The target is a winged helix-turn-helix domain-containing protein from an unclassified Bosea, possibly just one domain of it.

Target sequence: MALTVENASFDPISRMMSVNGDHVPLSRAEGIVIERFMRSLGRVVTKEQLAESIYSFNEEYTENAVEVHVHRVRRKLESSGARPSIRTVRGLGYIMVAESTS

Starting nanobody, numbered sequentially along the chain: QVQLVESGGGLVQAGGSLRLSCAASRSTSSIFIGGWYRQAPGKQRELVADITRSGDTLYADSVKGRFTIARDNAKNTAYLQMNSLKPEDTAVYYCNADDTRRGGPDLWGQGTQVTVSS

Predicted structure:
């Protein structure tokens, strides 16, 4: 059951992402990030919520490490020509938006 | 084969500045150069700075306020301006790029040494 936002899709079972039908390689953490945003489309996802998705209950992490994962996903979405984008919501977290380019 | 070529490294005294640049070995529109990482001896490679196509930036906490990433989009060249350098900044600096056609595998340069003497 693939998640699809405009021209981007992610299959939670195979952990594979595609844009316009072309495969986009993701690390494990990047796949978790993209899945979380696609499931939360249009809603703010906090850095803490992302960390809960990426790291096990007793794993240590830094806020900067979470930011790195998100930033790498943003870059891959842009590089692949994906129409959905992830925006920073200052002081709150991030949001995936599915908007047409003007 | 496209390779990323870093330049601008060298030896500098603490408090000094360096500007790194990274470009592709061949002109190509499929490569987006937007990242700088570093690796000191005995340590893992860590992010220093990253910039998206839309211009959003991310910096490692250890370099915020001292380093600035920028791109010249026409030349597809990424720059890292490093100010107020500290001995702790000593490392091999690598640029990082993606294939814009497929969101493909990360591409890395060979690295340029930055050495900051006390």
């Amino acid at each position: 059951m693939a998640l699809t936002v405009e021209n981007a899709s992610f299959d939670p079972i195979s952990r594979m992402m595609s844009v316009n039908g072309d495969h986009v390689p993701l690390s494990r953490a990047e796949g978790i990030v993209i899945e979380r945003f696609m499931r939360s489309l249009g809603r703010v996802v906090t850095k803490e919520q992302l960390a809960e998705s990426i790291y096990s209950f007793n794993e240590e992490y830094t806020e900067n490490a979470v930011e790195v994962h998100v930033h790498r996903v943003r870059r891959k979405l842009e590089s692949s020509g994906a129409r959905p984008s992830i925006r920073t919501v200052r002081g709150l977290g991030y949001i995936m938006v599915a908007e047409s380019t003007s | 084969q496209v390779q990323l070529v870093e330049s601008g490294g060298g030896l500098v005294q603490a408090g000094g500045s360096l500007r790194l640049s990274c470009a592709a070995s061949r002109s190509t529109s499929s490569i987006f150069i937007g990242g700088w990482y570093r690796q000191a001896p005995g340590k893992q490679r860590e992010l220093v700075a990253d910039i998206t196509r839309s211009g959003d930036t991310l910096y490692a906490d250890s370099v915020k306020g001292r380093f600035t990433i920028a791109r010249d989009n026409a030349k597809n060249t990424a720059y890292l301006q490093m100010n107020s350098l500290k001995p702790e900044d000593t490392a091999v600096y690598y640029c990082n790029a993606d294939d814009t056609r497929r969101g493909g595998p990360d591409l890395w340069g060979q690295g340029t040494q930055v050495t900051v003497s006390s």

All structures and effects on binding described here are computed estimates, and none has been tested experimentally.

## Variant 1: G35P and T100S

Together, G35P in the binder's CDR1 and T100S in CDR3 are predicted to be very harmful. In the starting design, G35 grazes the target's R75 and T100 rests against the target's S79, but the variant has no reliable bound arrangement. Proline restricts the backbone, while serine gives up a methyl group that may help with packing. Either could be responsible.

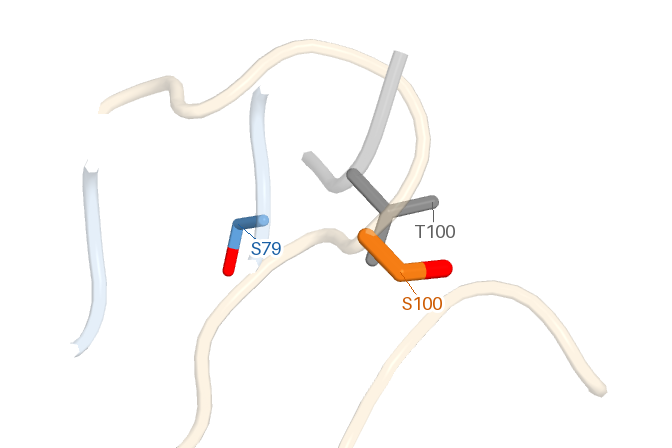
T100S beside the target's S79, with the old side chain in gray, the new one in orange and target residues in blue. Each close-up shows one of several predicted models, with close polar atoms joined by dashes; the description keeps to bonds found in a majority of the models.

## Variant 2: F32T, L58Y and D98Y

Predicted affinity is far lower with F32T, L58Y and D98Y. The binder's F32 ordinarily lies against target R75, its CDR2 residue L58 covers target E67, V68 and H71, and its D98 forms a salt bridge with R75 while touching S79. Removing one ring and adding two others reshapes much of this surface, and the model no longer places the binder with confidence.

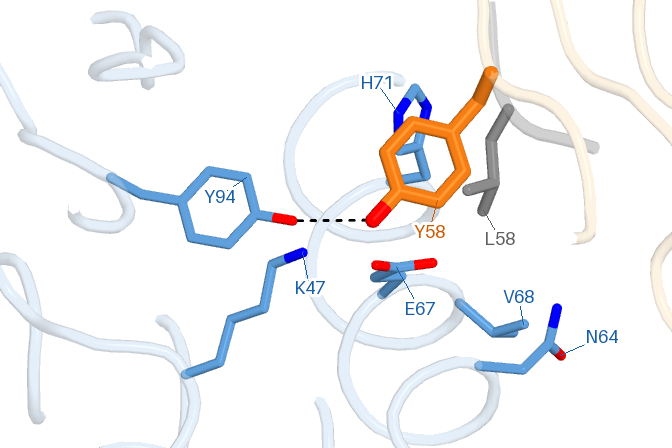
L58Y with target residues including E67, V68 and H71.

## Variant 3: A97L and D98E

The neighboring CDR3 changes A97L and D98E are predicted to be strongly deleterious. A97 has only a glancing contact with the target's R75, whereas D98 pairs with its charge. Glutamate keeps the negative charge, yet no dependable complex emerges. Both replacements are larger, so crowding is plausible, though their effects cannot be separated here.

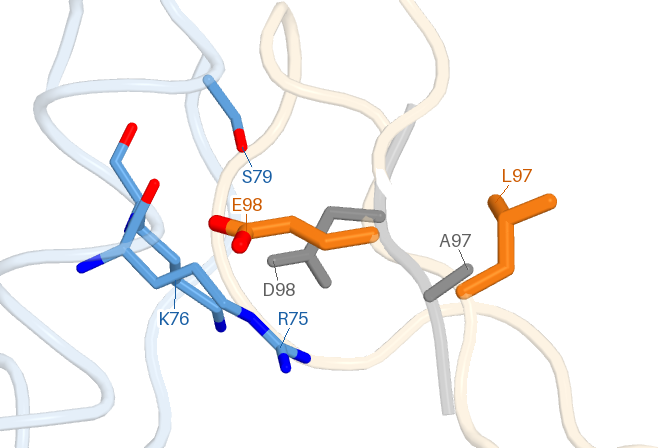
D98E and A97L, overlaid on the earlier pose, with target R75, K76 and S79.

## Variant 4: T57I and G104R

T57I in CDR2 and G104R in CDR3 are predicted to be neutral. Binder position 57 skims the target's H71 before and after, and position 104 does the same at the target's P25. These peripheral sites seem to accept a more hydrophobic side chain and a long, charged one without gaining anything. The starting design remains the running best.

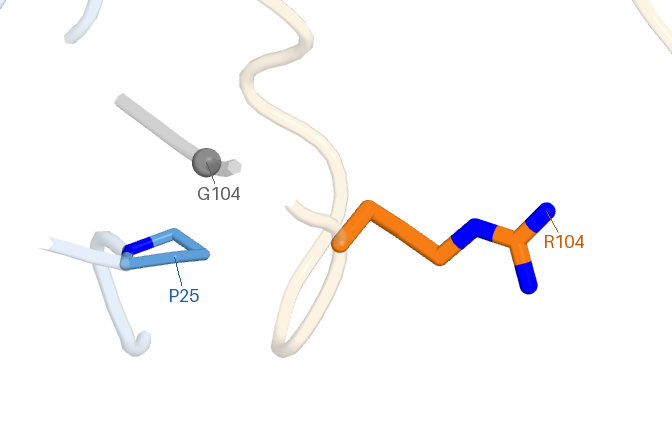
G104R near target P25, with the old binder overlaid on the new pose.

## Variant 5: D98E

On its own, D98E is predicted to be very harmful. The aspartate's salt bridge to target R75 and its packing against S79 give way to an uncertain binding mode. Since the charge is unchanged, the extra methylene is the likely problem: this spot may have little room for a longer side chain. This change alone could also account for variant 3.

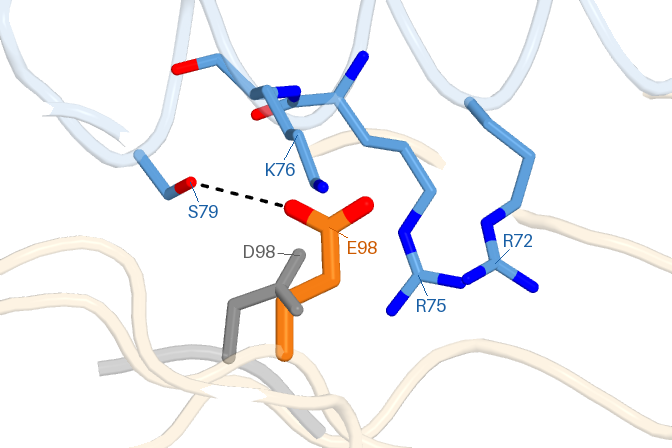
D98E with target R72, R75, K76 and S79.

## Variant 6: G35S, I51F and D98L

Combining G35S, I51F and D98L gives much lower predicted affinity. The binder's G35 and CDR2 residue I51 sit at the fringe of target R75, with I51 also near H71, and both gain bulk. Leucine at 98 cannot make polar bonds through its side chain to R75. Any of these might explain why the binder finds no convincing position.

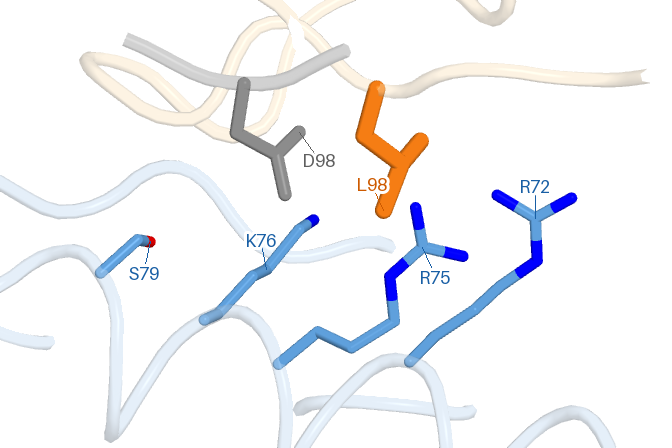
D98L with target R72, R75, K76 and S79.

## Variant 7: L58G, D98N and T100K

L58G, D98N and T100K are predicted to be highly deleterious as a set, leaving the complex poorly defined. Glycine removes the side chain that covers target E67, V68 and H71. Asparagine turns the salt bridge with target R75 into a hydrogen bond at most. Lysine brings positive charge to target S79, near an already basic patch. The blame could be shared.

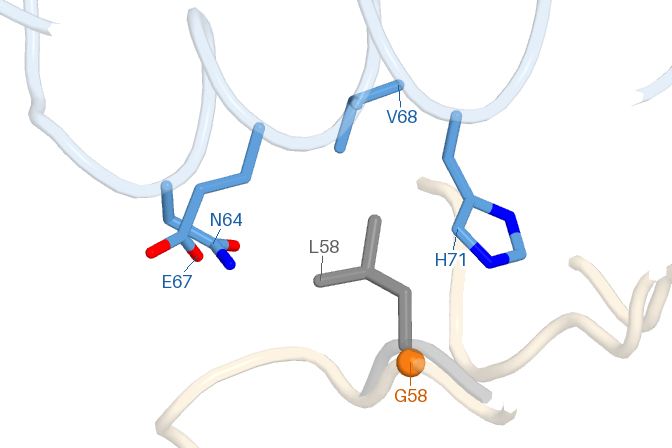
L58G, overlaid on the earlier pose, with target N64, E67, V68 and H71.

## Variant 8: T52P, L58M and T100F

Predicted affinity drops sharply with T52P, L58M and T100F. The binder's T52 and L58 both lean on target H71, and T100 meets target S79. Proline may distort CDR2, methionine exchanges a branched side chain for a flexible one, and phenylalanine needs far more room than threonine. With no trustworthy model of the bound state, these remain possibilities.

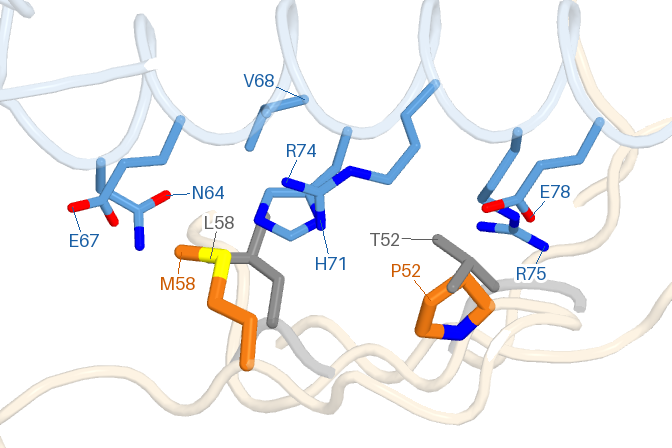
L58M and T52P with target residues including V68, H71, R74 and R75.

## Variant 9: G34T, L58I and R101S

The trio G34T, L58I and R101S is predicted to be very harmful. The binder's G34 only brushes target R75, R101 has no persistent partner, and isoleucine is chemically close to the leucine covering target E67, V68 and H71. Even so, the binder's placement becomes uncertain. The contacts offer little explanation, although replacing glycine could disturb the binder's own shape.

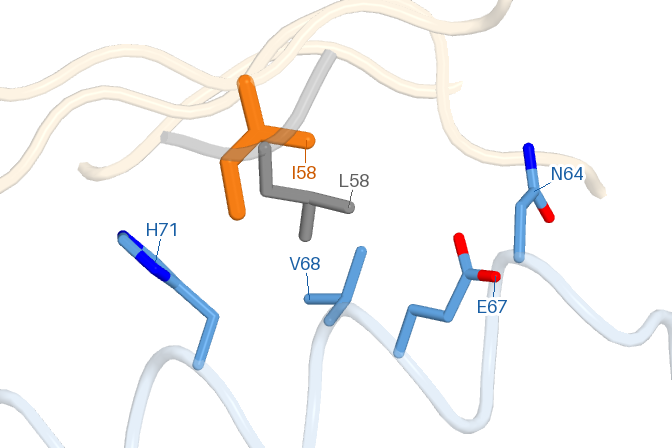
L58I with target N64, E67, V68 and H71.

## Variant 10: D56I, D98P and D106W

With D56I, D98P and D106W, predicted affinity is far lower. Each original aspartate forms a salt bridge with a target arginine: D56 in CDR2 with R74, D98 with R75, and D106 in CDR3 with R72. The variant offers this positive surface largely hydrophobic side chains instead and has no clear docking position. Lost charge pairing probably contributes, as might a proline in CDR3.

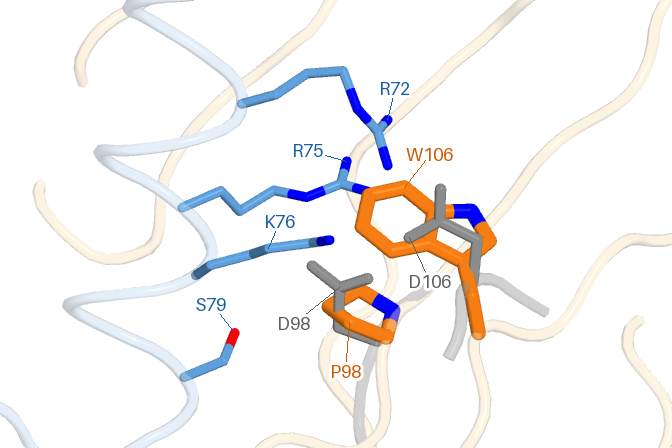
D106W and D98P, overlaid on the earlier pose, with target R72, R75, K76 and S79.

## Variant 11: G35L, Y59R and N96D

G35L, Y59R and N96D together are predicted to be strongly deleterious, and no credible complex results. The binder's N96, in CDR3, normally hydrogen-bonds to target R75, so aspartate might seem a good match. However, it arrives alongside a bulky leucine at 35 and a change at Y59 in CDR2, whose backbone bonds to target N64. Its own effect remains unknown.

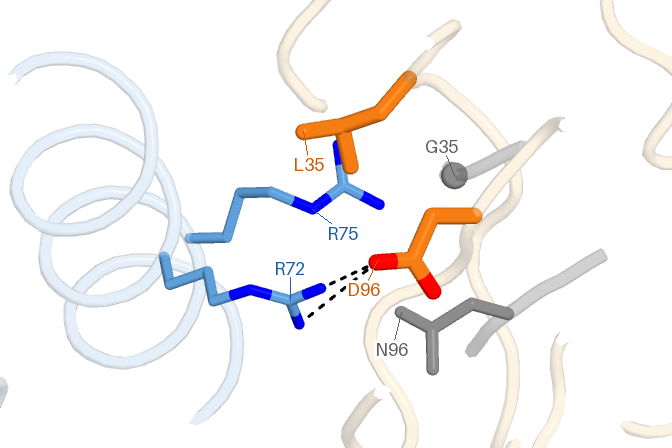
N96D and G35L with target R72 and R75.

## Variant 12: T52R

The single change T52R is predicted to be very harmful. Threonine fits against the target's H71, but with arginine the binder has no settled position. A long, positive side chain probably suits this site poorly in both size and charge, since the target's R74 and R75 are close by.

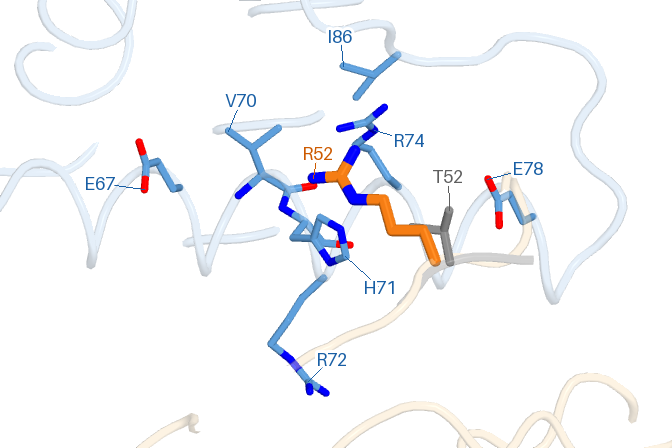
T52R, overlaid on the earlier pose, with target residues including H71, R72, R74 and E78.

## Variant 13: G34A, D99T and T100K

Predicted affinity is lower with G34A, D99T and T100K, and the binding mode is again doubtful. G34 makes minimal contact with target R75, D99 has no lasting contact, and T100 packs against target S79. Losing an acid and adding a lysine makes CDR3 more positive, which may be unfavorable opposite a basic helix. The added methyl at 34 could matter too.

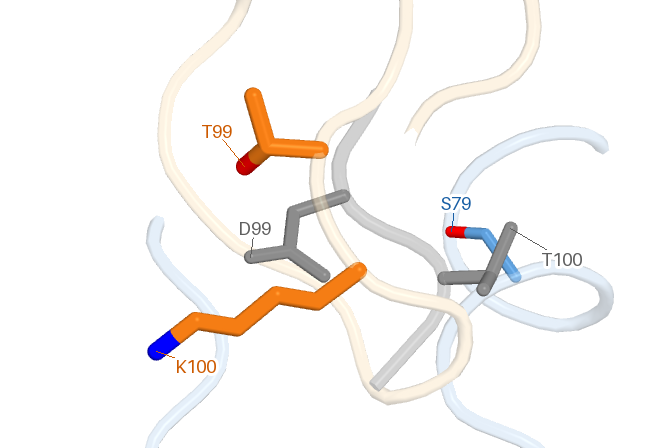
T100K and D99T with target S79.

## Variant 14: F32Y, I51S and L58V

F32Y, I51S and L58V are predicted to be beneficial. Y32 lies against target R75 as phenylalanine did, and S51 stays at the margin of H71 and R75. The shorter V58 keeps its contact with target H71 but lets go of E67 and V68, while the binder's T52 gains packing against target R74.

Smaller side chains may let CDR2 settle more comfortably on the helix, though no individual change can be credited. All three carry forward in the new running best.

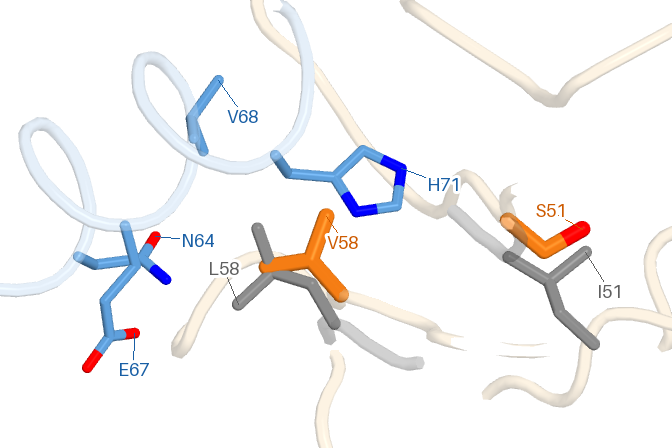
L58V and I51S with target N64, E67, V68 and H71.

## Variant 15: D106E

Added to the running best, D106E is predicted to be helpful. Aspartate forms a salt bridge with the target's R72, and glutamate keeps it while also reaching the target's K76. The extra methylene that is so costly at 98 seems to provide useful reach here. This variant becomes the running best.

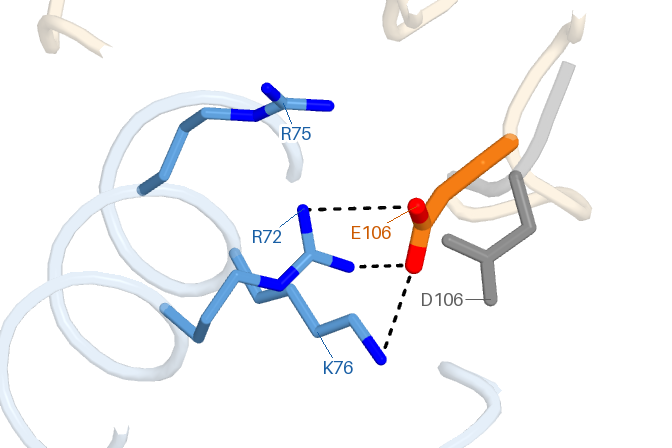
D106E with target R72, R75 and K76.

## Variant 16: E106W

E106W makes predicted affinity much lower. Tryptophan packs against target R72, R75 and K76, but the salt bridges to R72 and K76 disappear, as does a hydrogen bond from the binder's N96 to R72. Broad contact from a ring apparently cannot replace charge pairing at this site. The running best keeps E106.

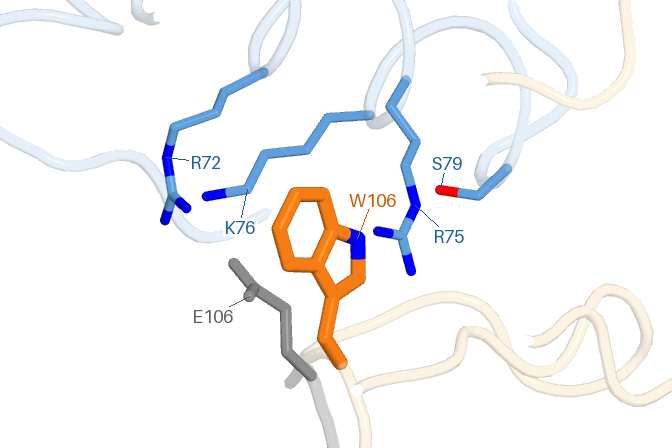
E106W with target R72, R75, K76 and S79.

## Variant 17: D98S and P105Y

The CDR3 pair D98S and P105Y is predicted to be beneficial. In the running best, D98 has a salt bridge to target R75 and a hydrogen bond to S79, and serine hydrogen-bonds to both. P105 grazes target P25, while Y105 has no consistent contact. Elsewhere, the binder loses D50's packing on R75, N96's bond to R72 and E106's bridge to K76.

These contacts do not readily explain the gain, which could come from either change. Still, position 98 evidently can do without a charge in this setting, perhaps because serine is small and polar. Both changes are kept.

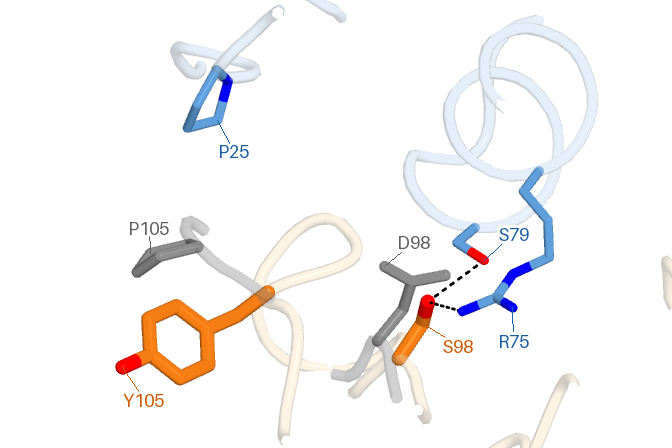
D98S and P105Y with target P25, R75 and S79.

## What this target wants

Variant 17 is the best design overall, carrying F32Y, I51S, L58V, D98S, P105Y and D106E. Its interface is modeled with confidence, and its predicted affinity is far higher than that of the starting nanobody.

Final sequence: QVQLVESGGGLVQAGGSLRLSCAASRSTSSIYIGGWYRQAPGKQRELVADSTRSGDTVYADSVKGRFTIARDNAKNTAYLQMNSLKPEDTAVYYCNASDTRRGGYELWGQGTQVTVSS

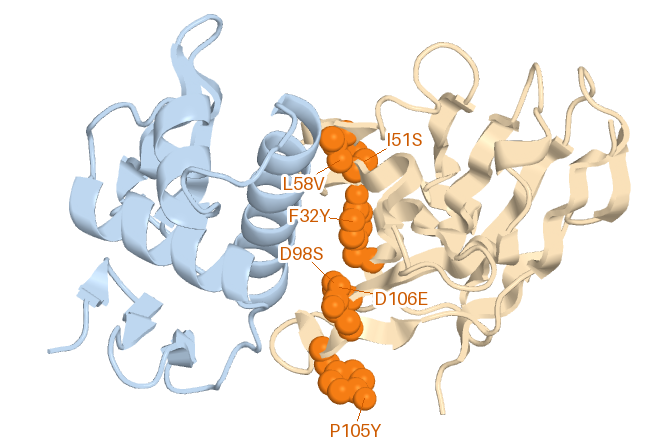
The final complex, with the target in pale blue, the binder in pale orange and side chains that differ from the start as orange spheres.

The predictions favor a binder that meets the target's helical arginines with well-placed acids: D50 at R75, D56 at R74 and E106 at R72. Of these binder positions, only 106 is varied alone, and glutamate outperforms both aspartate and tryptophan there.

Hydrogen bonds surround these charge pairs. The binder's framework Y37 bonds to target R72, N96 to R75, and S98 to R75 and S79. The binder's R53 backbone and S54 hold target E78, the backbones of Y59 and D61 hold N64, and the G104 backbone bonds to that of S79.

Packing comes from modest side chains: the binder's L47 on target V68, V58 on H71, T52 along R74, R75 and E78, and T100 on S79. The models favor keeping 52 compact and 98 small and polar.

The clearest things to avoid are arginine at 52, glutamate at 98 and tryptophan at 106. Replacing G34, G35 or T100 also accompanies lower predicted affinity every time, though always in combination with other changes, so the case for preserving them is less certain.